# Editing a nanobody against a phage tail protein

The target is a phage tail protein from Oxalobacteraceae, or possibly one domain of it: MTQKYKVKVSNTVLVPVQGTLADSDGQAQPFKIVLVCERLAAKQLRTAFNTLNVVDIPQFLTPLIKGWREQDLVLEQDGTPAEFCSEALEALFNIAGIPQLVFNTYNAESAAKAKN

The starting binder is a 126-residue nanobody: EVQLLESGGGLVQAGDSLRLSCAASGRTSSLKVMGWFRQAPGKEREFVAAIYWKFGLTYYADSVKGRFTISRDNAKNTVYLQMNSLKPEDTAIYYCAAATKVIPIVELRAETFEYWGQGTQVTVSS

The two are predicted to dock like this:
Amino acid sequence: MTQKYKVKVSNTVLVPVQGTLADSDGQAQPFKIVLVCERLAAKQLRTAFNTLNVVDIPQFLTPLIKGWREQDLVLEQDGTPAEFCSEALEALFNIAGIPQLVFNTYNAESAAKAKN
Amino acid sequence: EVQLLESGGGLVQAGDSLRLSCAASGRTSSLKVMGWFRQAPGKEREFVAAIYWKFGLTYYADSVKGRFTISRDNAKNTVYLQMNSLKPEDTAIYYCAAATKVIPIVELRAETFEYWGQGTQVTVSS
Repeated sequence: MTQKYKVKVSNTVLVPVQGTLADSDGQAQPFKIVLVCERLAAKQLRTAFNTLNVVDIPQFLTPLIKGWREQDLVLEQDGTPAEFCSEALEALFNIAGIPQLVFNTYNAESAAKAKN
Repeated sequence: EVQLLESGGGLVQAGDSLRLSCAASGRTSSLKVMGWFRQAPGKEREFVAAIYWKFGLTYYADSVKGRFTISRDNAKNTVYLQMNSLKPEDTAIYYCAAATKVIPIVELRAETFEYWGQGTQVTVSS
């Protein structure tokens, strides 16, 4: 390895995203998605946070997402939840508000947290 | 519409270093990710490394992590693969590849890349 030191963190970050979306009757329906993501080094994350425009969020997140453990917003034609792939992820990120919610959650889950 | 040209291959001994280059020309402003694949005789083409153009994120196959470094030249639309501590198992034809969509890291496979170079031979003798 070219690294001098090893740090005690997983290369994977679980990103539990939940909220509500209106259904066809206008009723707020809860959703919960668990994304499995690649962890970025703190320097890379700070650079992205300082330079990222809202329109760039899907392009920033897409390479980092390795899969999902739960996901019920993107469905196959038969109504079953879609398996993870780039097309399904693109469909997920086309839902308004989802990319921003994922980004905020990713940042929160990637950071060390003080016990306050 | 996009052409990729690899260079820098050759014959080296185990433990040596080698740097590959891939120059992109044509409609290069549409490229979102570039990378390297390799194919050893009798095997399928396998992923080696990728770099995402917008944010400079890099990702490596486990077999080369820590030994290979992918980088880019901001001005030349050129991607490099620095290969250190070469092993006989690294012997292969190395192909440059590029795509116009941002590809999730778990989908960094030959089938998701749109443009390919002709390849450059790397041979590592013991």

Residues are numbered sequentially along each chain, without an antibody scheme. All structures and changes in binding here are computed, not measured.

The site is largely helical. The binder's CDR2 loop meets target Leu52, Asp56, Gln59, Phe60 and Pro63, while CDR3 reaches target Glu38, Gln59, Thr62, Pro63, Lys66 and Ser86. Each design is compared with its parent, the best design so far.

## F55D

Does F55D affect binding? It seems to: predicted binding weakens sharply, and the starting design remains the parent.

In CDR2, binder Phe55 rests against target Leu52, Asp56, Gln59 and Phe60. With aspartate, no reliable binding pose emerges. A small acid probably suits neither the hydrophobic residues nor the negative charge of target Asp56.

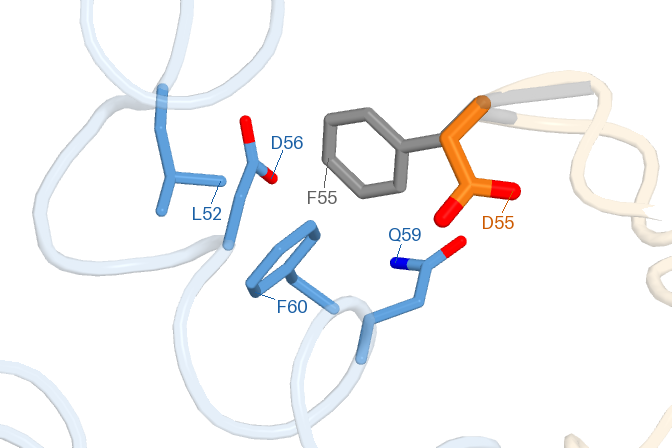
F55D laid onto the parent's pose near target Leu52, Asp56, Gln59 and Phe60, with the old side chain gray, the new one orange and target residues blue. Throughout, dashed lines are the polar contacts of just the one model drawn; the text goes by what most predictions agree on, which may be fewer bonds.

## Y52F+V106P

How does Y52F+V106P fare against the parent? It fares far better in the prediction and becomes the new parent.

Binder residue 52 sheds its hydroxyl but stays against target Pro63. In CDR3, Pro106 keeps valine's contact with target Lys66 and adds Phe84. Binder Ile105 shifts its backbone hydrogen bond from target Pro63 to Ile65, and binder Pro104 reaches target Leu89. Proline may stiffen the loop in a favorable shape, though the two edits cannot be credited separately.

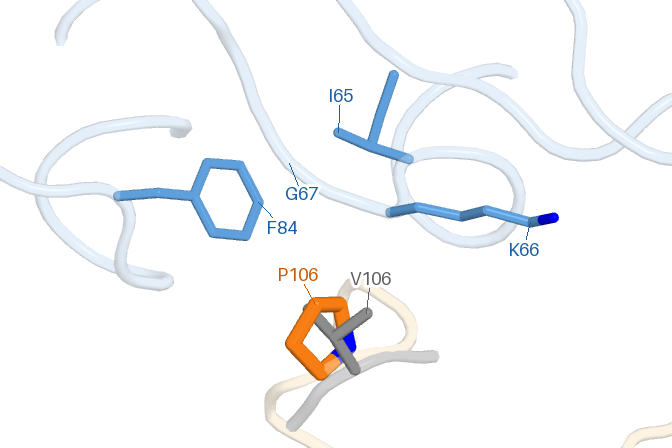
V106P with target Ile65, Lys66 and Phe84.

## V33T

Does V33T hurt or help? It is predicted to help, and is carried forward.

Neither valine nor the similarly shaped, more polar threonine keeps a contact with the target from this CDR1 position. The effect may come through CDR2: binder Phe55 gains packing against target Asp56 and Gln59, and binder Leu57 against target Phe60, while binder Lys54 leaves target Gln59.

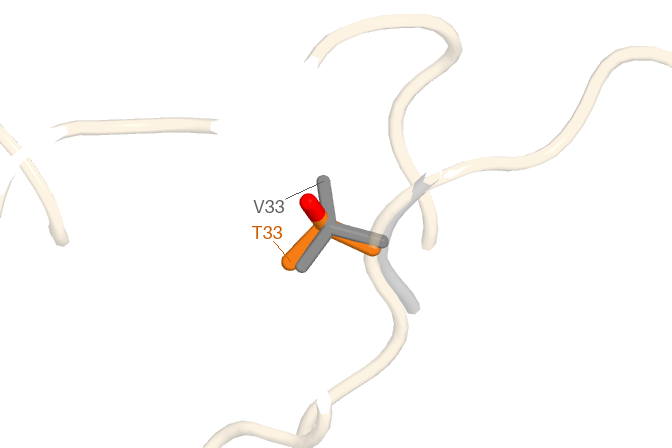
V33T, with no target residue close enough to draw.

## I105L

What does I105L do to binding strength? Computed strength decreases, so isoleucine stays.

In CDR3, leucine preserves the packing along target Pro63 to Lys66 and the backbone hydrogen bond with Ile65. However, both it and binder Tyr59 lose touch with target Glu38. Since the two side chains are isomers, the position of the branch seems to matter.

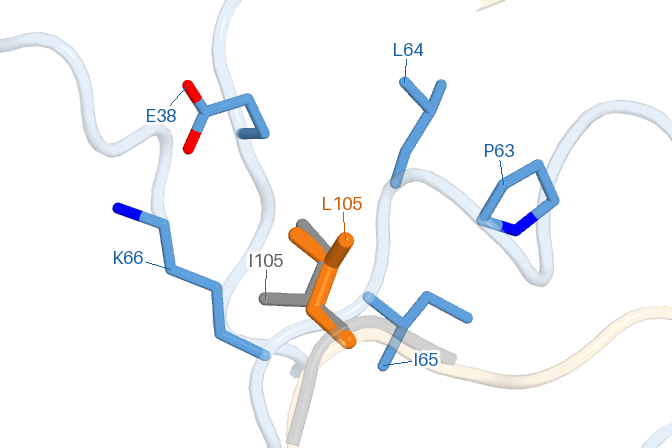
I105L with target Glu38, Pro63, Leu64, Ile65 and Lys66.

## F52Y+P106V

Does F52Y+P106V change binding? Apparently so: modelled binding is much weaker, and the parent stands.

This undoes the earlier pair. Binder Tyr52 still meets target Pro63, but Val106 loses target Phe84, and binder Pro104 loses both Phe84 and Leu89. Binder Ile105's backbone hydrogen bond returns from target Ile65 to Pro63. The reversal supports the value of that CDR3 arrangement, again without separating the edits.

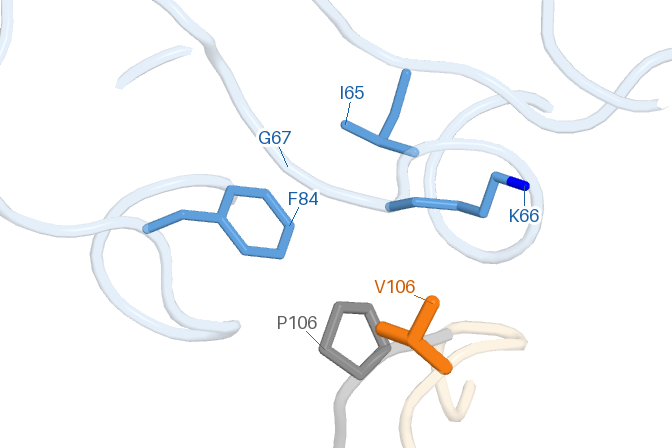
P106V with target Ile65, Lys66 and Phe84.

## K54N+P104L

How does K54N+P104L compare with the parent? It is predicted to fare far worse and is dropped.

In the parent, binder Lys54 forms a salt bridge with target Asp56, and binder Pro104 nestles among target Thr62, Phe84, Ser86 and Leu89. The new design has no dependable pose. Asparagine removes the charge and leucine replaces a compact ring with a longer side chain, so either could be responsible.

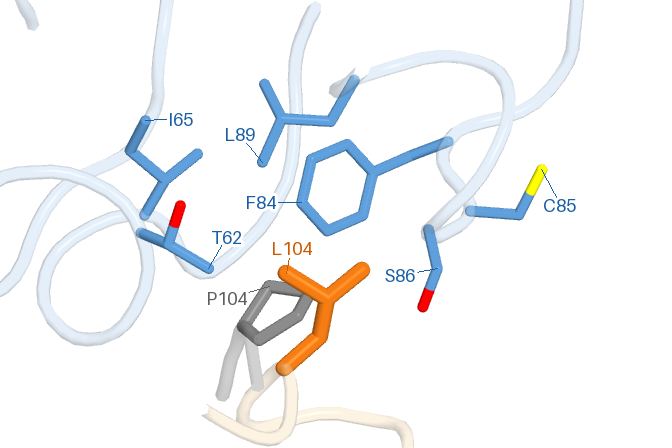
P104L with target Thr62, Phe84, Ser86 and Leu89.

## P104V+E107Y

Does P104V+E107Y help or hurt? It hurts predicted binding badly, so neither edit is kept.

Binder Val104 retains target Phe84 and Ser86 but loses Thr62 and Leu89. Binder Tyr107 touches target Cys85 but lacks glutamate's hydrogen bonds to Ser86, and binder Ile105 loses its hold on target Ile65. New contacts between the binder's framework and target Met1 and Thr2 evidently do not compensate.

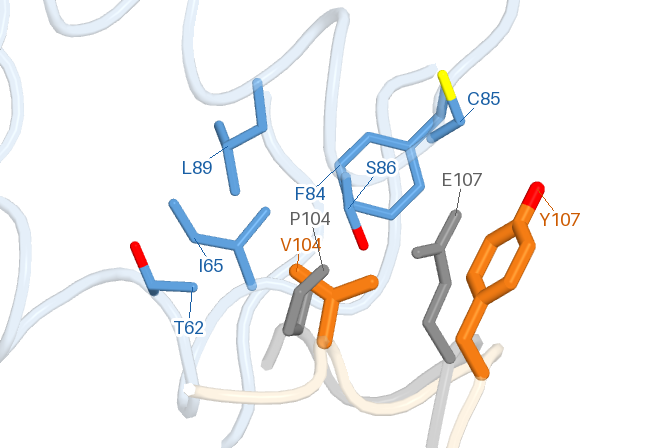
P104V and E107Y with target Thr62, Phe84, Cys85, Ser86 and Leu89.

## A99L+R109T

What is the impact of A99L+R109T? Predicted binding strength increases, making this the new parent.

The edits add hydrophobic bulk at one CDR3 position and remove a positive charge at another. Neither position has a lasting contact with the target before or after, so contacts do not explain the gain.

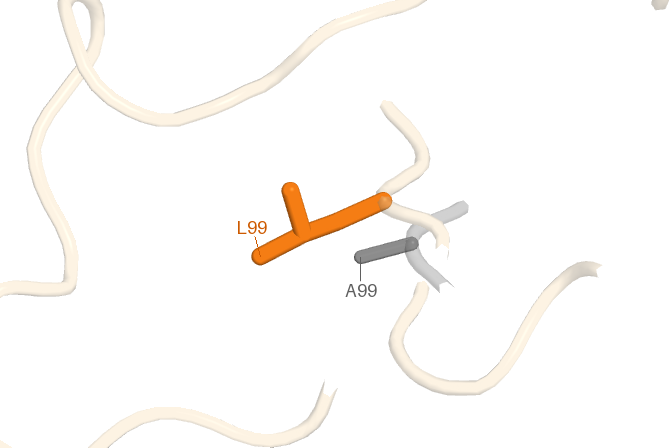
A99L, with no target residue near enough to draw.

## P104L+E107W

Does P104L+E107W affect binding? It seems to: computed binding falls steeply, and the parent is retained.

The model finds no convincing pose. In the parent, binder Pro104 and Glu107 both meet target Ser86, with glutamate hydrogen bonding to its side chain and backbone. Two bulkier residues may crowd this spot, and tryptophan cannot accept those bonds as glutamate does.

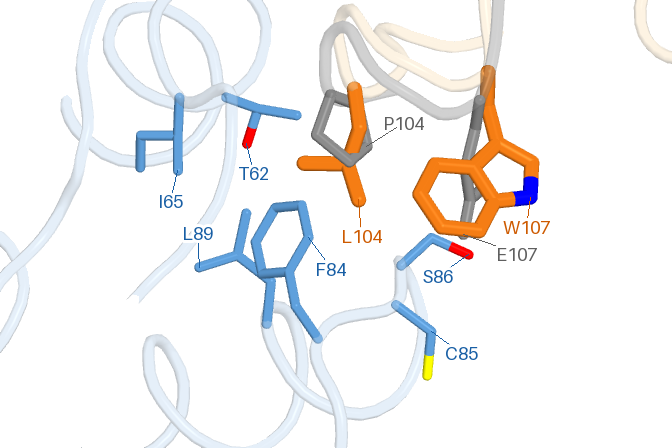
P104L and E107W with target Thr62, Phe84, Ser86 and Leu89.

## P104V

How does P104V fare alone? It fares far worse than the parent in the prediction, so proline stays.

Binder Val104 keeps target Phe84 and Ser86, and its backbone gains a hydrogen bond to Ser86, but it loses Thr62 and Leu89. Proline's ring probably offers a fit and a backbone restraint that valine struggles to match in this setting.

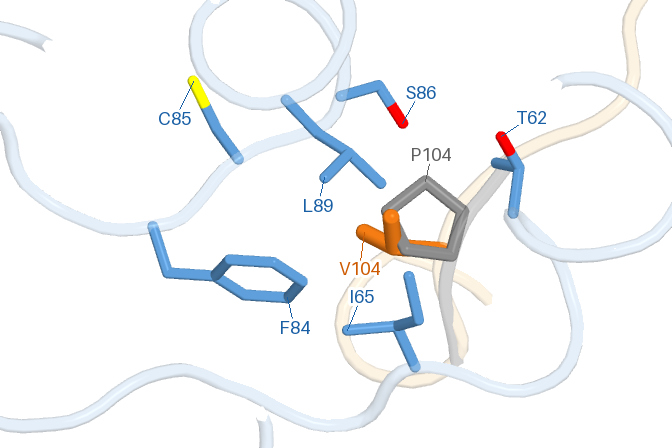
P104V with target Thr62, Phe84, Ser86 and Leu89.

## Y59R

Does Y59R hurt or help? It is expected to hurt, and is set aside.

Binder Tyr59, in CDR2, lies against target Glu38. Arginine keeps that contact and hydrogen bonds to the backbone of target Pro63, but forms no salt bridge despite the nearby acid. Binder Ile105 also loses its packing against target Pro63, a cost that may outweigh the new bond.

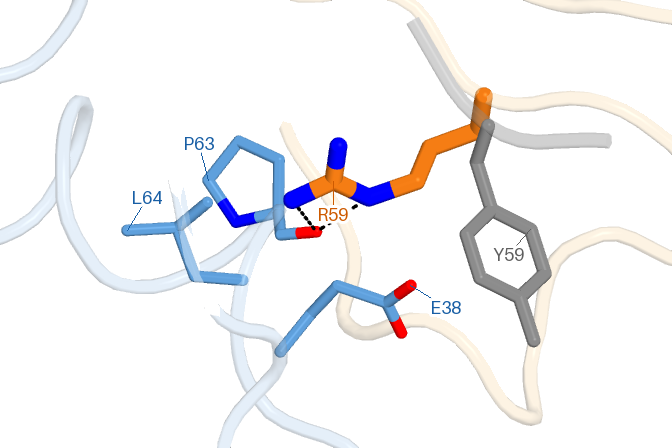
Y59R with target Glu38, Pro63 and Leu64.

## W53L+P104V

What does W53L+P104V do to binding strength? Modelled strength decreases, and the parent stays.

Binder residue 53, in CDR2, makes no persistent target contact as tryptophan or leucine. Binder Val104 touches target Phe84 and hydrogen bonds to Ser86, again missing Thr62 and Leu89, while binder Ile105 loses packing against target Ile65. The decline is milder than with P104V alone, for reasons the contacts do not reveal.

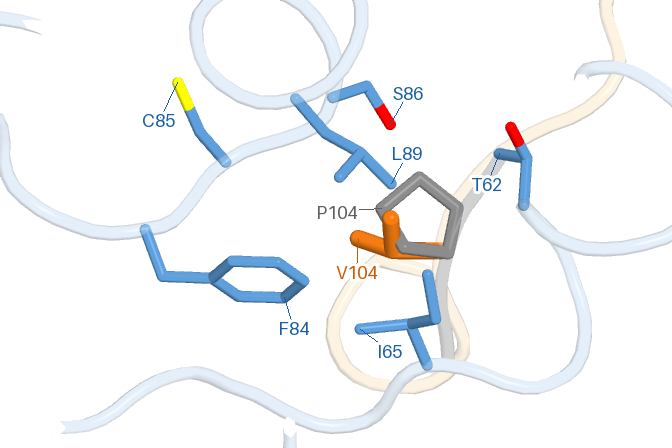
P104V with target Thr62, Ile65, Phe84, Ser86 and Leu89.

## L57G

Does L57G alter binding? It appears to: predicted binding weakens, so leucine is kept.

From CDR2, binder Leu57 covers a hydrophobic patch made of target Leu40, Phe60, Pro63 and Leu64. Glycine, with no side chain, only grazes target Gln44. The lost packing is the likely cause.

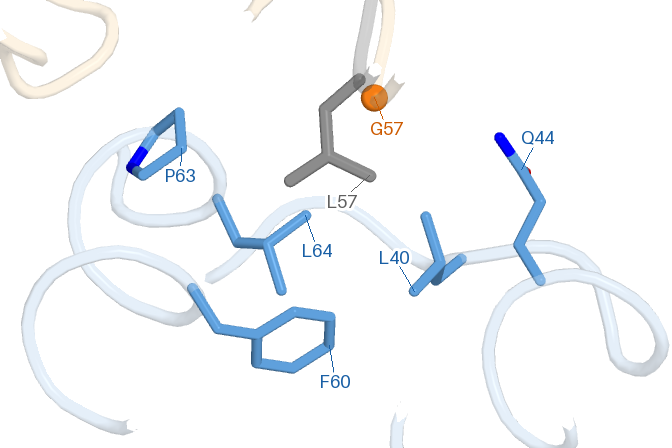
L57G with target Leu40, Gln44, Phe60, Pro63 and Leu64.

## G56E+P104V

How does G56E+P104V compare with the parent? The two are predicted to fare about equally, and the parent is not replaced.

In CDR2, binder Glu56 brushes target Gln44, where glycine has no regular contact. Binder Val104 still lacks target Thr62, but here it holds Phe84, Ser86 and Leu89 and, like binder Glu107, gains Cys85. G56E seems to offset the cost of P104V, perhaps by letting CDR3 settle differently, though it is not tested alone.

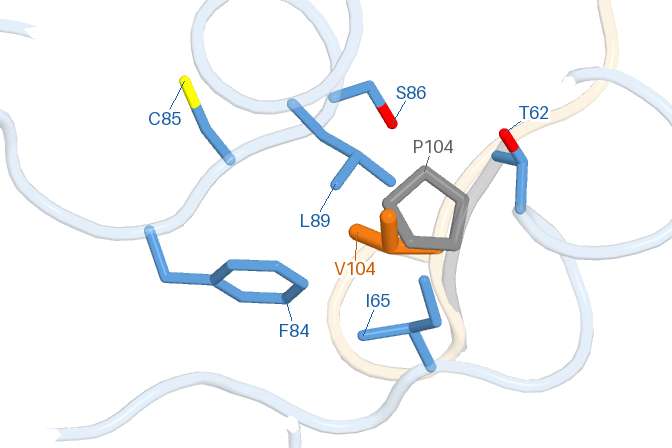
P104V with target Thr62, Phe84, Cys85, Ser86 and Leu89.

## P104V+A110P

Does P104V+A110P help or hurt? It hurts greatly in the prediction and is not adopted.

Binder Val104 contacts only target Phe84 and Ser86, giving up Thr62 and Leu89. Binder residue 110, later in CDR3, stays out of steady contact as alanine or proline. The result resembles P104V alone, so the added proline offers no evident rescue.

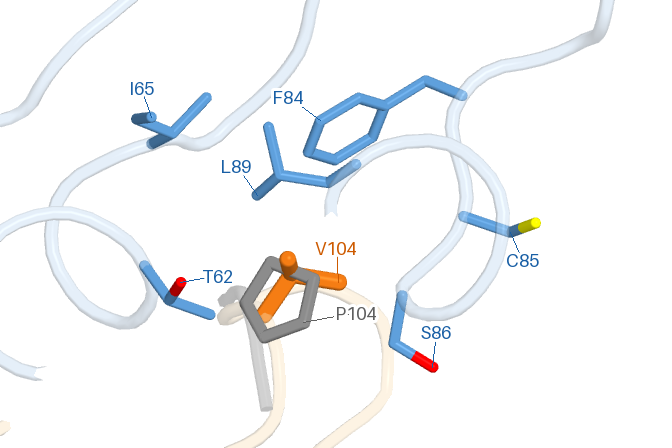
P104V with target Thr62, Phe84, Ser86 and Leu89.

## I103T+P106F

What is the impact of I103T+P106F? Computed binding strength drops sharply, and the parent stands.

Binder residue 103 only skims target Thr62 and Pro63 either way. Binder Phe106 keeps target Phe84 but loses Lys66, binder Pro104 loses target Phe84 and Leu89, and binder Leu57 leaves target Phe60. Replacing proline may unsettle CDR3, although I103T could also contribute.

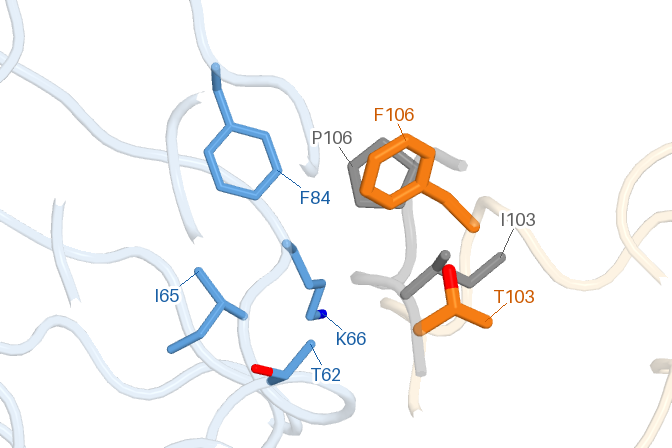
P106F and I103T with target Thr62, Ile65, Lys66 and Phe84.

## What this target wants from a binder

The best design overall carries V33T+Y52F+A99L+V106P+R109T. It is predicted to bind far better than the starting nanobody, with a confidently modelled interface: EVQLLESGGGLVQAGDSLRLSCAASGRTSSLKTMGWFRQAPGKEREFVAAIFWKFGLTYYADSVKGRFTISRDNAKNTVYLQMNSLKPEDTAIYYCAALTKVIPIPELTAETFEYWGQGTQVTVSS

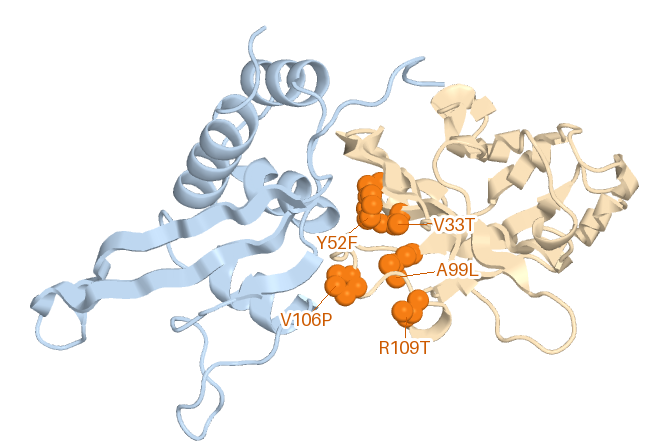
The final complex, with the target pale blue, the binder pale orange and side chains that differ from the start shown as orange spheres.

In CDR2, the predictions favor hydrophobic coverage: binder Phe55 against target Leu52 and Phe60, and binder Leu57 across target Leu40, Phe60, Pro63 and Leu64. Beside target Glu38, they prefer binder Tyr59 to arginine. The best design also keeps an aromatic binder residue 52 on target Pro63 and the salt bridge from binder Lys54 to target Asp56.

In CDR3, they favor compact, shape-constraining residues. Binder Pro104 fits among target Thr62, Phe84, Ser86 and Leu89, Ile105 pairs its backbone with target Ile65, and Pro106 spans target Lys66 and Phe84. On either side, binder Val102 packs against the target's helix and binder Glu107 hydrogen bonds to target Ser86. Binder Thr33 and the Leu99 and Thr109 pair seem to help indirectly.

The predictions argue against aspartate at binder position 55, glycine at 57, leucine at 105 and, in most settings, replacing Pro104. Large aromatics at 106 or 107 also look unfavorable, though they are tested only alongside other edits.